User: How can an antibody grip a helical surface crowded with aspartates and glutamates, when arginines and greasy methionines lie close by? My target is a DUF2564 family protein from Bacillales.

Target sequence: MTRHYESSQRTNSTVDQAEDSVTRLHNAVTQAMSHPTEAMLRQAENSLEHAEEAVRHAPEGSIGGQGVDLAEDMLQDEKERLARLRQMHGTD

Starting antibody Fv: VH: QITLKESGPTLVKPTQTLTLTCTFSGFSLSVDNVRVSWIRQPPGKALEWLALIRRKGTQINNPSLKSRLTVTKDTSKNQVVLTMTNMDPVDTATYYCARQEAPSLFDYWGQGTLVTVSS VL: DIQMTQSPSSLSTSVGDRVTITCRASQGLNIGIAWYQQKPGKAPKLLIYEHRMLESGVASRFSGSGSGTDFTFTISSLQPEDVATYFCQQSLNYTTTFGQGTKLEIK

The predicted pose of the binder on its target:
Amino acid sequence: MTRHYESSQRTNSTVDQAEDSVTRLHNAVTQAMSHPTEAMLRQAENSLEHAEEAVRHAPEGSIGGQGVDLAEDMLQDEKERLARLRQMHGTD
Amino acid sequence: QITLKESGPTLVKPTQTLTLTCTFSGFSLSVDNVRVSWIRQPPGKALEWLALIRRKGTQINNPSLKSRLTVTKDTSKNQVVLTMTNMDPVDTATYYCARQEAPSLFDYWGQGTLVTVSS
Amino acid sequence: DIQMTQSPSSLSTSVGDRVTITCRASQGLNIGIAWYQQKPGKAPKLLIYEHRMLESGVASRFSGSGSGTDFTFTISSLQPEDVATYFCQQSLNYTTTFGQGTKLEIK
């Protein structure tokens, strides 16, 4: 049963940090969609930069696998959400 | 113009394996980095999501069906293939493929193909 | 496994009436939901995404609202071409479920 060993020895802090950063980005984009001000859009863009950096480093501190793939997929979804928001509000 | 089209058998016997193909036009599975889901609808009933294939080619399956489903990409043919094992009459449904732009956003659907499972 | 419970299952009303359909999720959602229209023998058509954003080319009489577990879809003034089944969708953790649908008819 590989799950028992993996759960006890497989702390994957770079993947966890990447997922946390993308979750913070998700919340920032959601806030900007609800209240689209220049400050909220800038906050979402800053959060994007942090999430991109965290996801880029996720393989470096991990064994890799599905956790990295999930974080990358989550990040791409948030980039697309933010891009739609930018187009609606003309910030770029 | 983006279109999706399902193809495969319309009649399958119980216990057989169903193979359906979704063919895409107007975008490229290798270049456009898109997600695709398979969804079915029994006659007169609710839609049931079956599986998605992620942008990088791994899959997530409906937990209630996970052991029966395999989804693969054939990027050279611009196709996604669903394989569903051990078919049963309760699996009779119209089967759709759909492009999944975001988790809760199926923006393009195929026209659907009815698959009947009977002896 | 997140269930989406739609209400009502069906309704029959008059052209020009306001139509309201609700979806309740069995747990809170941090991913926006979508609403679809499906006519007999046809594939679903996306109307609303992110619970309130109108898809391009969709008539402005359609709208959505809600958050968390409770979501509402509204047709402000029913038109003859709106006869269809409507359903909601969620995809938390990339696992999709649909509401059972609301069949809308004009009396």
């Amino acid at each position: 049963m590989t799950r028992h060993y993996e759960s006890s020895q497989r702390t994957n802090s770079t993947v966890d940090q990447a997922e946390d950063s993308v979750t913070r980005l998700h919340n920032a984009v959601t806030q900007a969609m609800s209240h689209p001000t220049e400050a909220m859009l800038r906050q979402a863009e800053n959060s994007l930069e942090h999430a991109e950096e965290a996801v880029r480093h996720a393989p470096e501190g991990s064994i890799g696998g599905q956790g990295v793939d999930l974080a990358e997929d989550m990040l791409q979804d948030e980039k697309e959400r933010l891009a739609r928001l930018r187009q609606m509000h003309g910030t770029d | 113009q983006i279109t999706l089209k399902e193809s495969g058998p319309t009649l399958v016997k119980p216990t057989q394996t169903l193979t359906l193909t979704c063919t895409f036009s107007g975008f490229s599975l290798s270049v456009d980095n898109v997600r695709v889901s398979w969804i079915r609808q029994p006659p007169g009933k609710a839609l049931e999501w079956l599986a998605l294939i992620r942008r990088k080619g791994t899959q997530i399956n409906n937990p209630s069906l996970k052991s029966r489903l395999t989804v693969t990409k054939d990027t050279s043919k611009n196709q996604v293939v669903l394989t569903m094992t051990n078919m049963d009459p309760v699996d009779t449904a119209t089967y759709y493929c759909a492009r999944q732009e975001a988790p809760s956003l199926f923006d393009y659907w195929g026209q659907g193909t009815l698959v009947t499972v009977s002896s | 496994d997140i269930q989406m419970t739609q209400s009502p299952s069906s309704l029959s009303t008059s052209v020009g009436d306001r139509v309201t359909i609700t979806c309740r999720a069995s747990q809170g959602l941090n991913i926006g939901i979508a609403w679809y229209q499906q006519k007999p023998g046809k594939a679903p058509k996306l109307l609303i995404y992110e619970h309130r954003m109108l898809e391009s080319g969709v008539a402005s009489r359609f709208s959505g609202s809600g958050s968390g577990t409770d979501f509402t879809f509204t047709i402000s003034s029913l038109q003859p071409e709106d006869v269809a089944t409507y359903f909601c969708q969620q995809s938390l953790n990339y696992t999709t479920t649909f509401g059972q649908g609301t069949k809308l008819e004009i009396k």

Model: It has to accommodate both charges and cover nonpolar patches. All structures and binding effects here are model predictions, not experimental observations.

H: and L: mark the antibody's heavy and light chains, each numbered sequentially; unprefixed residues are the target's. Initially, H:Arg35, H:Arg55 and H:Lys56 face the acidic stripe of Glu72, Asp73, Asp77 and Glu80, while CDR-L2 meets Met33, Arg81 and Met88.

User: What happens with arginine in place of L:Asn30 and phenylalanine in place of L:Tyr94?

Model: Predicted binding is greatly reduced. Originally, the L:Asn30 backbone hydrogen-bonds to His26, and L:Tyr94 lies against Leu70 and Met74 while hydrogen-bonding to Asp77. Phenylalanine lacks the hydroxyl for that bond, a possible cost, but the variant cannot be placed reliably. The start remains the working design.

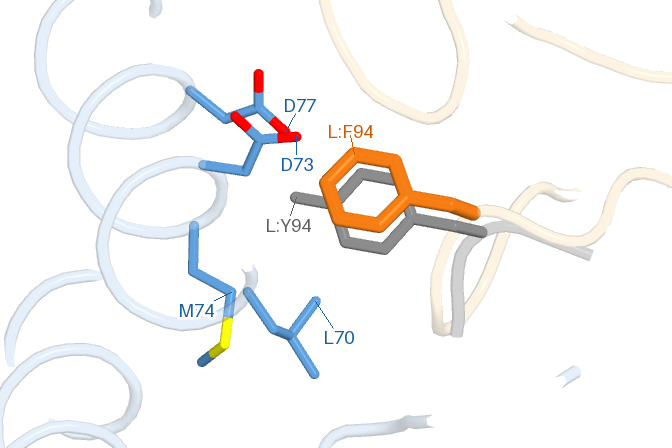
Phenylalanine in place of L:Tyr94 near Leu70, Met74 and Asp77, with the old side chain gray, the new orange and target residues blue. Each close-up shows one of several predicted models, with close polar atoms joined by dashes; the text counts only contacts that most of the models share.

User: And tyrosine in place of H:Arg55, with lysine in place of H:Thr58?

Model: The predicted effect is negative. In CDR-H2, H:Arg55 forms salt bridges with Asp73, Asp77 and Glu80, whereas H:Thr58 only grazes Asp69. The new arrangement is uncertain, but neutral tyrosine cannot supply that charge pairing.

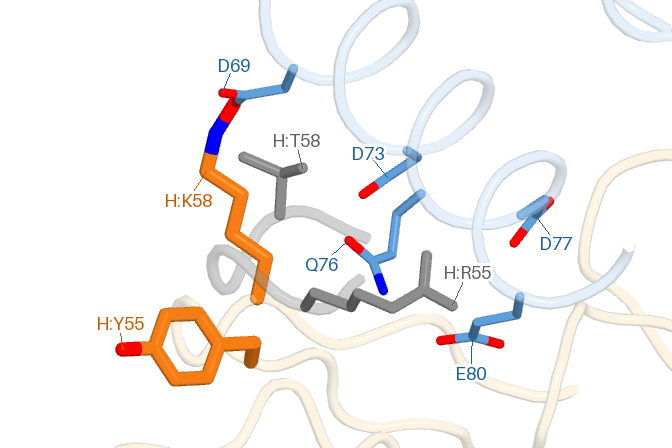
Tyrosine in place of H:Arg55 and lysine in place of H:Thr58, with Asp69, Asp73, Asp77 and Glu80.

User: What about lysine in place of both H:Arg35 and L:Leu92?

Model: Predicted binding is improved, and both enter the working design. H:Lys35 in CDR-H1 keeps the Asp77 salt bridge but gives up Asp73, and the H:Ala102 backbone gains a hydrogen bond to Glu80. L:Lys92, like the leucine, makes no lasting contact. Its charge may suit an acidic target, though neither replacement can be credited alone.

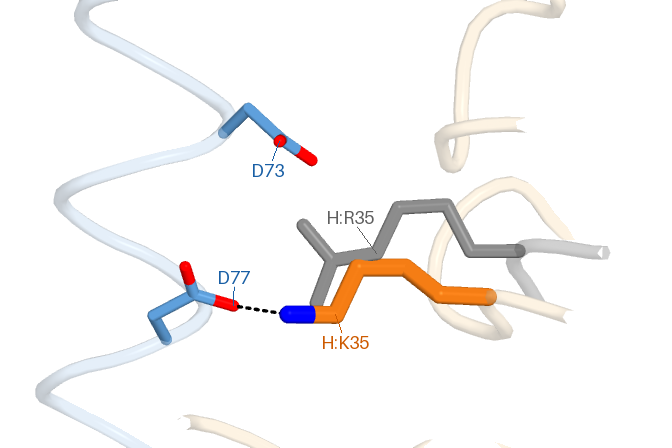
Lysine in place of H:Arg35, beside Asp73 and Asp77.

User: Suppose we put glutamate in place of H:Arg55 and phenylalanine in place of L:Tyr94?

Model: The predicted effect is strongly negative. No dependable structure emerges, but glutamate would probably repel the carboxylates that arginine pairs with, and the tyrosine's hydrogen bond to Asp77 is again impossible.

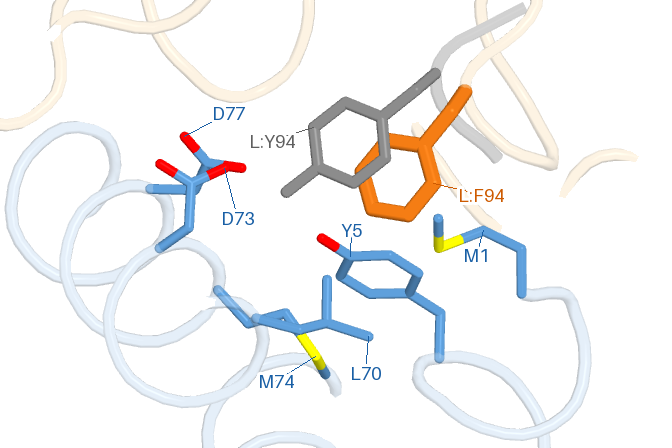
Phenylalanine in place of L:Tyr94, overlaid on the earlier design's pose near Leu70, Met74 and Asp77.

User: How does tyrosine in place of L:Asn30 fare, with glutamine in place of L:Lys92?

Model: Predicted binding is reduced. The backbone hydrogen bond to His26 gives way to a glancing touch, and H:Lys56 loses contact with Asp69. L:Gln92 stays clear of the target, like the lysine, but lacks its charge.

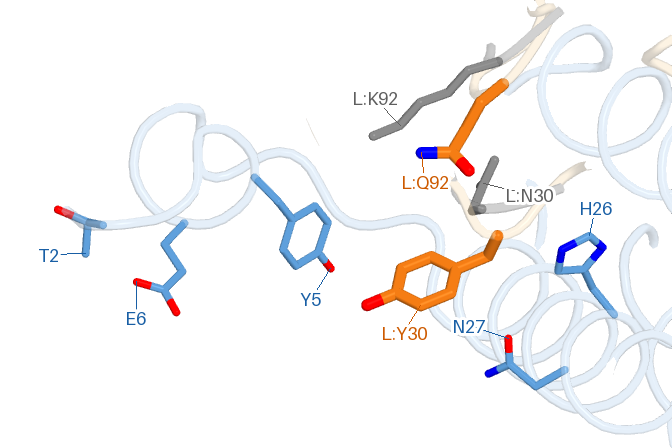
Tyrosine in place of L:Asn30 and glutamine in place of L:Lys92, with Glu6, His26 and Asn27.

User: And isoleucine in place of L:Leu29, plus leucine in place of L:Lys92?

Model: This round sharply reduces predicted binding. Neither outgoing residue holds the target steadily, and the variant has no trustworthy placement, so contacts do not explain it.

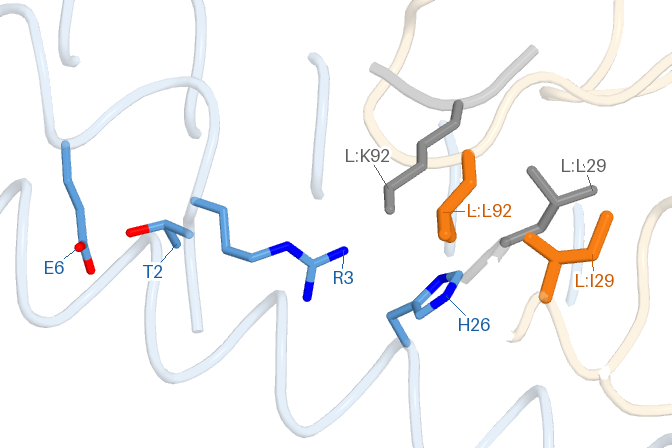
Isoleucine in place of L:Leu29 and leucine in place of L:Lys92, with Arg3, Glu6 and His26.

User: What follows from asparagine in place of H:Arg54 and methionine in place of H:Leu105?

Model: The predicted effect is positive, so both are carried forward. H:Asn54 still rests against Asp73, without the salt bridge, and H:Met105 in CDR-H3 only brushes Arg84, which leucine packs against. L:Glu55 also loses its salt bridge to Arg84.

In exchange, the H:Arg55 backbone gains a hydrogen bond to Asp73, H:Lys56 settles against Glu72, and the H:Ala102 backbone bond moves from Glu80 to Arg84. Better-seated neighbors may outweigh the losses.

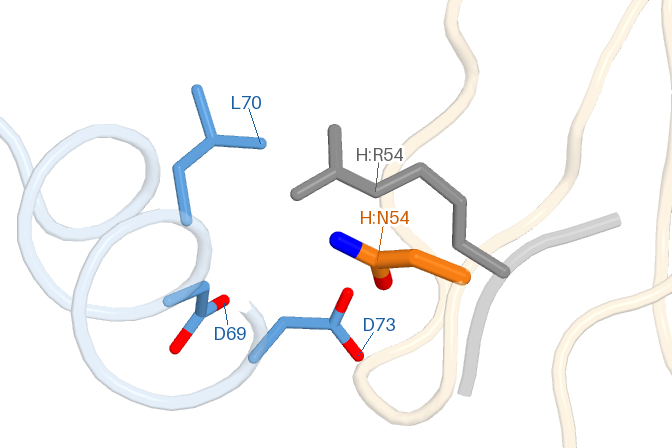
Asparagine in place of H:Arg54, near Asp69, Leu70 and Asp73.

User: What about glutamine in place of L:Asn30 and aspartate in place of L:Gly32?

Model: Together they reduce predicted binding. In CDR-L1, L:Gln30 loses the His26 bond and skims Asn27 and Thr30, while L:Asp32, like glycine, finds no steady partner. L:Ile31 and H:Met105 gain packing, but H:Ala102 lets go of Asp77 and Arg84, and H:Pro103 of Arg81, suggesting a disturbed CDR-H3.

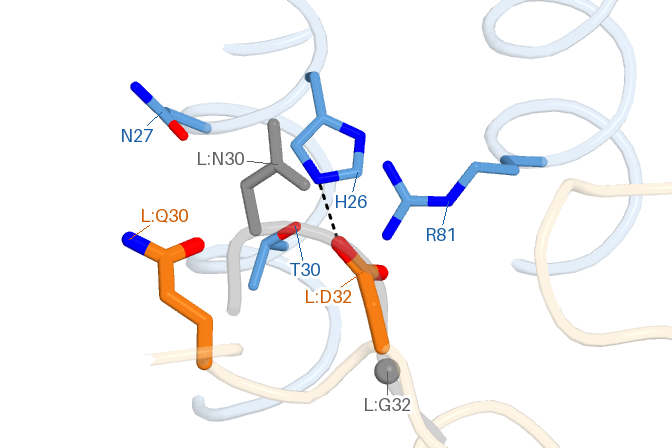
Glutamine in place of L:Asn30 and aspartate in place of L:Gly32 near His26, Asn27, Thr30 and Arg81, with the old binder overlaid on the new pose.

User: And aspartate in place of L:Gly32, with threonine in place of H:Val31?

Model: Predicted binding is greatly reduced. Neither position engages the target before or after, yet L:Asn30 loses its His26 bond as L:Ile31 meets Thr30. Both aspartate variants show this exchange, so replacing the flexible glycine may reshape CDR-L1.

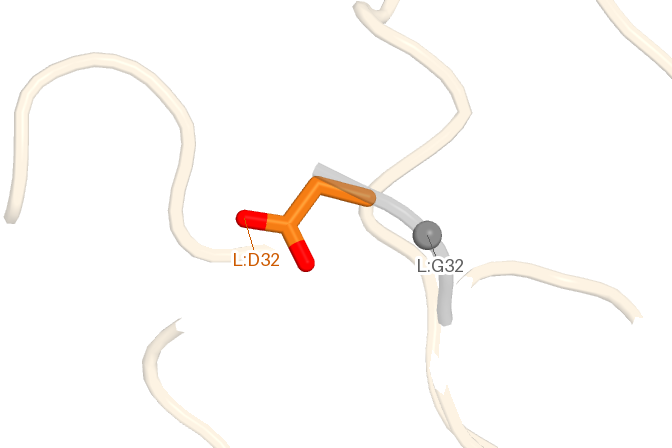
Aspartate in place of L:Gly32, with no target residue near enough to draw.

User: How about asparagine in place of both H:Lys35 and H:Thr58?

Model: A large negative effect is predicted. The lysine pairs with Asp77, and the threonine now sits against Gln66 and Leu70. Asparagine offers neither the charge nor the methyl group, which may matter, though the resulting geometry is unresolved.

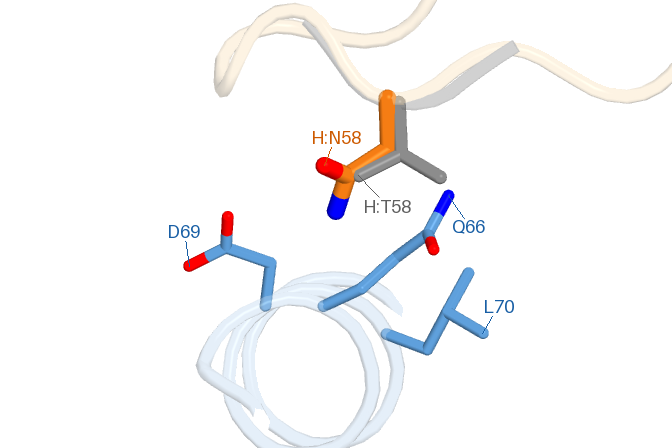
Asparagine in place of H:Thr58, overlaid on the earlier design's pose near Gln66, Asp69 and Leu70.

User: What does histidine in place of H:Arg55 do, alongside threonine in place of L:Arg52?

Model: Predicted binding is much reduced. Histidine is shorter and mostly neutral, so it probably cannot span the acidic stripe, and threonine may not reach the Met33 backbone that L:Arg52 hydrogen-bonds to. There is no reliable pose to confirm either idea.

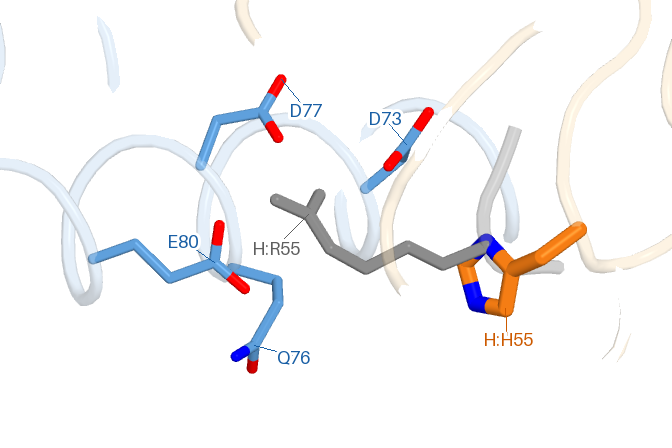
Histidine in place of H:Arg55, with Asp73, Gln76, Asp77 and Glu80.

User: And lysine in place of H:Arg55, with asparagine in place of L:Arg52?

Model: The predicted effect is strongly negative. H:Lys55 keeps the charge but none of arginine's contacts, and L:Asn52 loses the Met33 bond. New links from H:Asn33 to Asp77 and H:Lys35 to Asp73 apparently cannot compensate. Arginine's broad guanidinium group may matter beyond its charge.

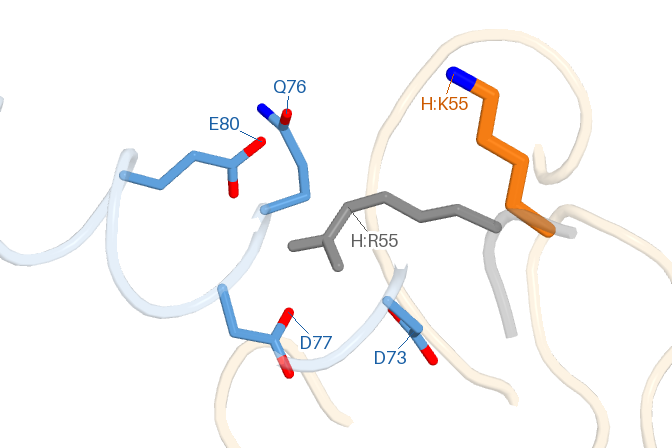
Lysine in place of H:Arg55, with Asp73, Gln76, Asp77 and Glu80.

User: What about asparagine in place of H:Lys56 and tyrosine in place of H:Ala102?

Model: Predicted binding is sharply reduced. H:Asn56 hydrogen-bonds to Asp69 but forfeits the Glu72 salt bridge. H:Tyr102 leans on Arg81, losing alanine's contacts with Asp77 and Arg84, while H:Pro103 leaves Arg81. Lost charge and added bulk could both contribute.

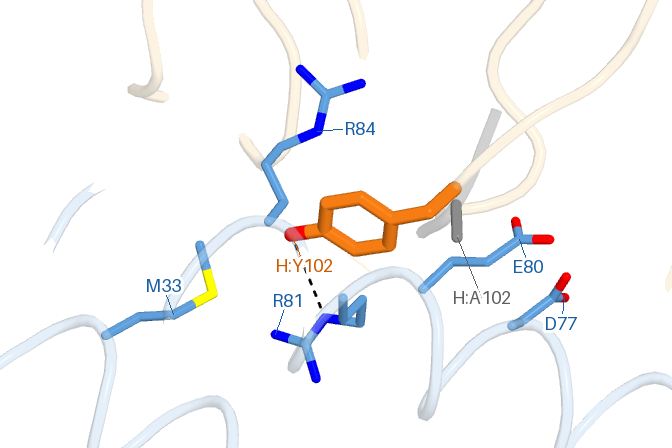
Tyrosine in place of H:Ala102, near Asp77, Glu80, Arg81 and Arg84.

User: And tyrosine in place of H:Lys56, with isoleucine in place of L:Leu29?

Model: Here the predicted effect is negative. Tyrosine lies against Asp69, Glu72 and Asp73 but cannot form lysine's salt bridge, and L:Ile29 remains out of steady contact. Packing seems a poor substitute for charge here.

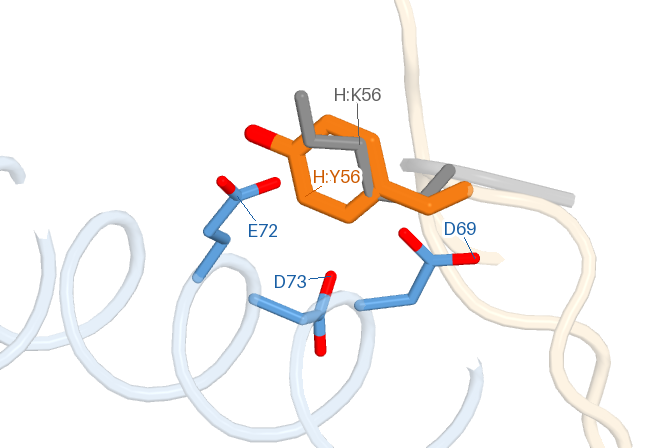
Tyrosine in place of H:Lys56, beside Asp69, Glu72 and Asp73.

User: What happens with phenylalanine in place of L:Met53 and proline in place of L:Thr95?

Model: Predicted binding is improved, and the working design takes both. L:Phe53 keeps the contacts with Met33 and Met88, and aromatic rings generally pack well against methionine. L:Pro95, like threonine, has no steady contact but may stiffen CDR-L3. L:Ile31 gains Thr30 and Met33, and L:Glu50 adds a salt bridge to Arg84, while L:Asn30 loses its His26 bond and L:Tyr94 leaves Met74. Either replacement could be responsible.

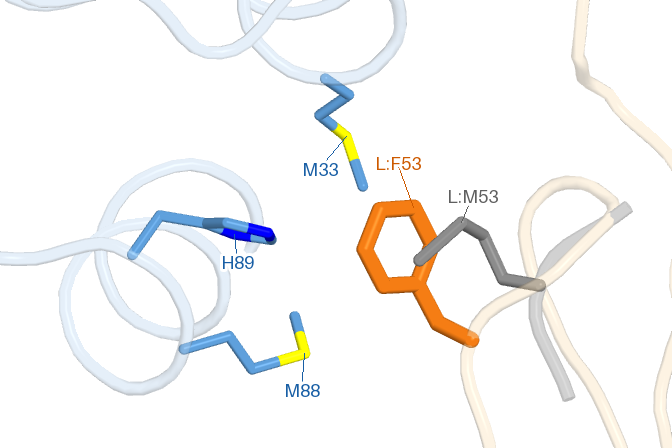
Phenylalanine in place of L:Met53, near Met33, Met88 and His89.

User: How about threonine in place of H:Lys56 and tryptophan in place of L:Arg52?

Model: The pair greatly reduces predicted binding. Threonine loses Asp69 and Glu72, and tryptophan trades the Met33 hydrogen bond for a faint touch on Ser34. The antibody shifts, gaining other contacts with Asp69 but loosening its hold on Asp73, perhaps because anchors on both chains disappear together.

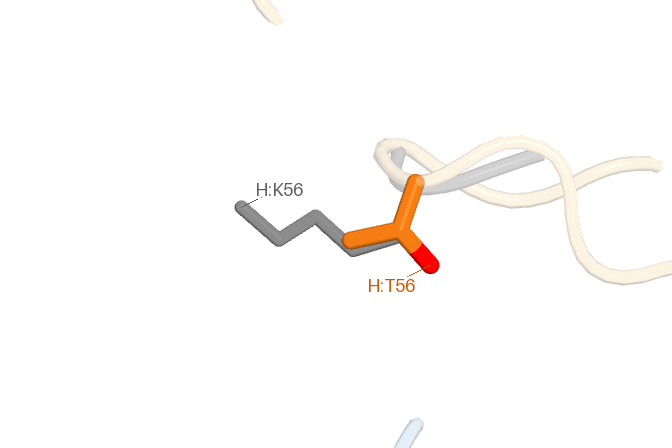
Threonine in place of H:Lys56, with the old binder overlaid on the new pose and no target residue near enough to draw.

User: And threonine in place of H:Val31, with isoleucine in place of L:Leu29?

Model: Predicted binding is essentially unchanged, so the working design stands. Neither position makes lasting contact before or after. This suggests that their earlier partners, L:Leu92, L:Asp32 and H:Tyr56, account for those losses, although the surrounding sequence differs.

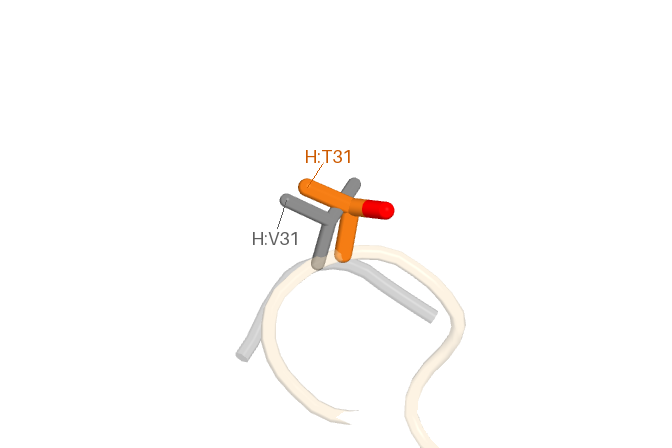
Threonine in place of H:Val31, with no target residue near enough to draw.

User: Which design comes out best, and what does this target want?

Model: The best is the current working design: VH: QITLKESGPTLVKPTQTLTLTCTFSGFSLSVDNVKVSWIRQPPGKALEWLALINRKGTQINNPSLKSRLTVTKDTSKNQVVLTMTNMDPVDTATYYCARQEAPSMFDYWGQGTLVTVSS VL: DIQMTQSPSSLSTSVGDRVTITCRASQGLNIGIAWYQQKPGKAPKLLIYEHRFLESGVASRFSGSGSGTDFTFTISSLQPEDVATYFCQQSKNYPTTFGQGTKLEIK

It carries H:Lys35, H:Asn54, H:Met105, L:Phe53, L:Lys92 and L:Pro95. Predicted binding is greatly improved over the start, with moderate confidence in the modelled interface.

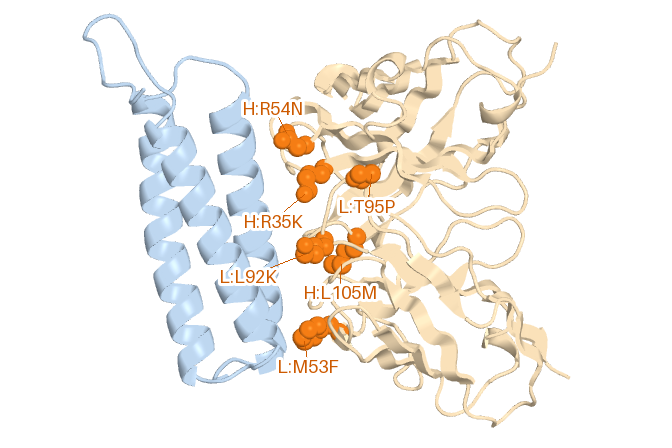
The whole final complex, with the target pale blue, the binder pale orange and side chains that differ from the start as orange spheres.

The predictions favor well-placed positive charges along the acidic stripe: H:Arg55 across Asp73, Asp77 and Glu80, H:Lys56 at Glu72, and H:Lys35 at Asp77. Neutral H:Asn54 suffices beside them. Toward Arg81 and Arg84, they favor small H:Ala102, acidic L:Glu50 and packing from H:Pro103 and L:Tyr49. The methionine patch suits hydrophobic L:Phe53 and L:Ile31, with L:Arg52 bonding to the Met33 backbone.

They disfavor replacing H:Arg55, even with lysine, removing the charge of H:Lys35, H:Lys56, L:Arg52 or L:Lys92, enlarging H:Ala102, putting aspartate in place of L:Gly32, and dropping the L:Tyr94 hydroxyl. Because the replacements come in pairs, each single-position preference remains an inference.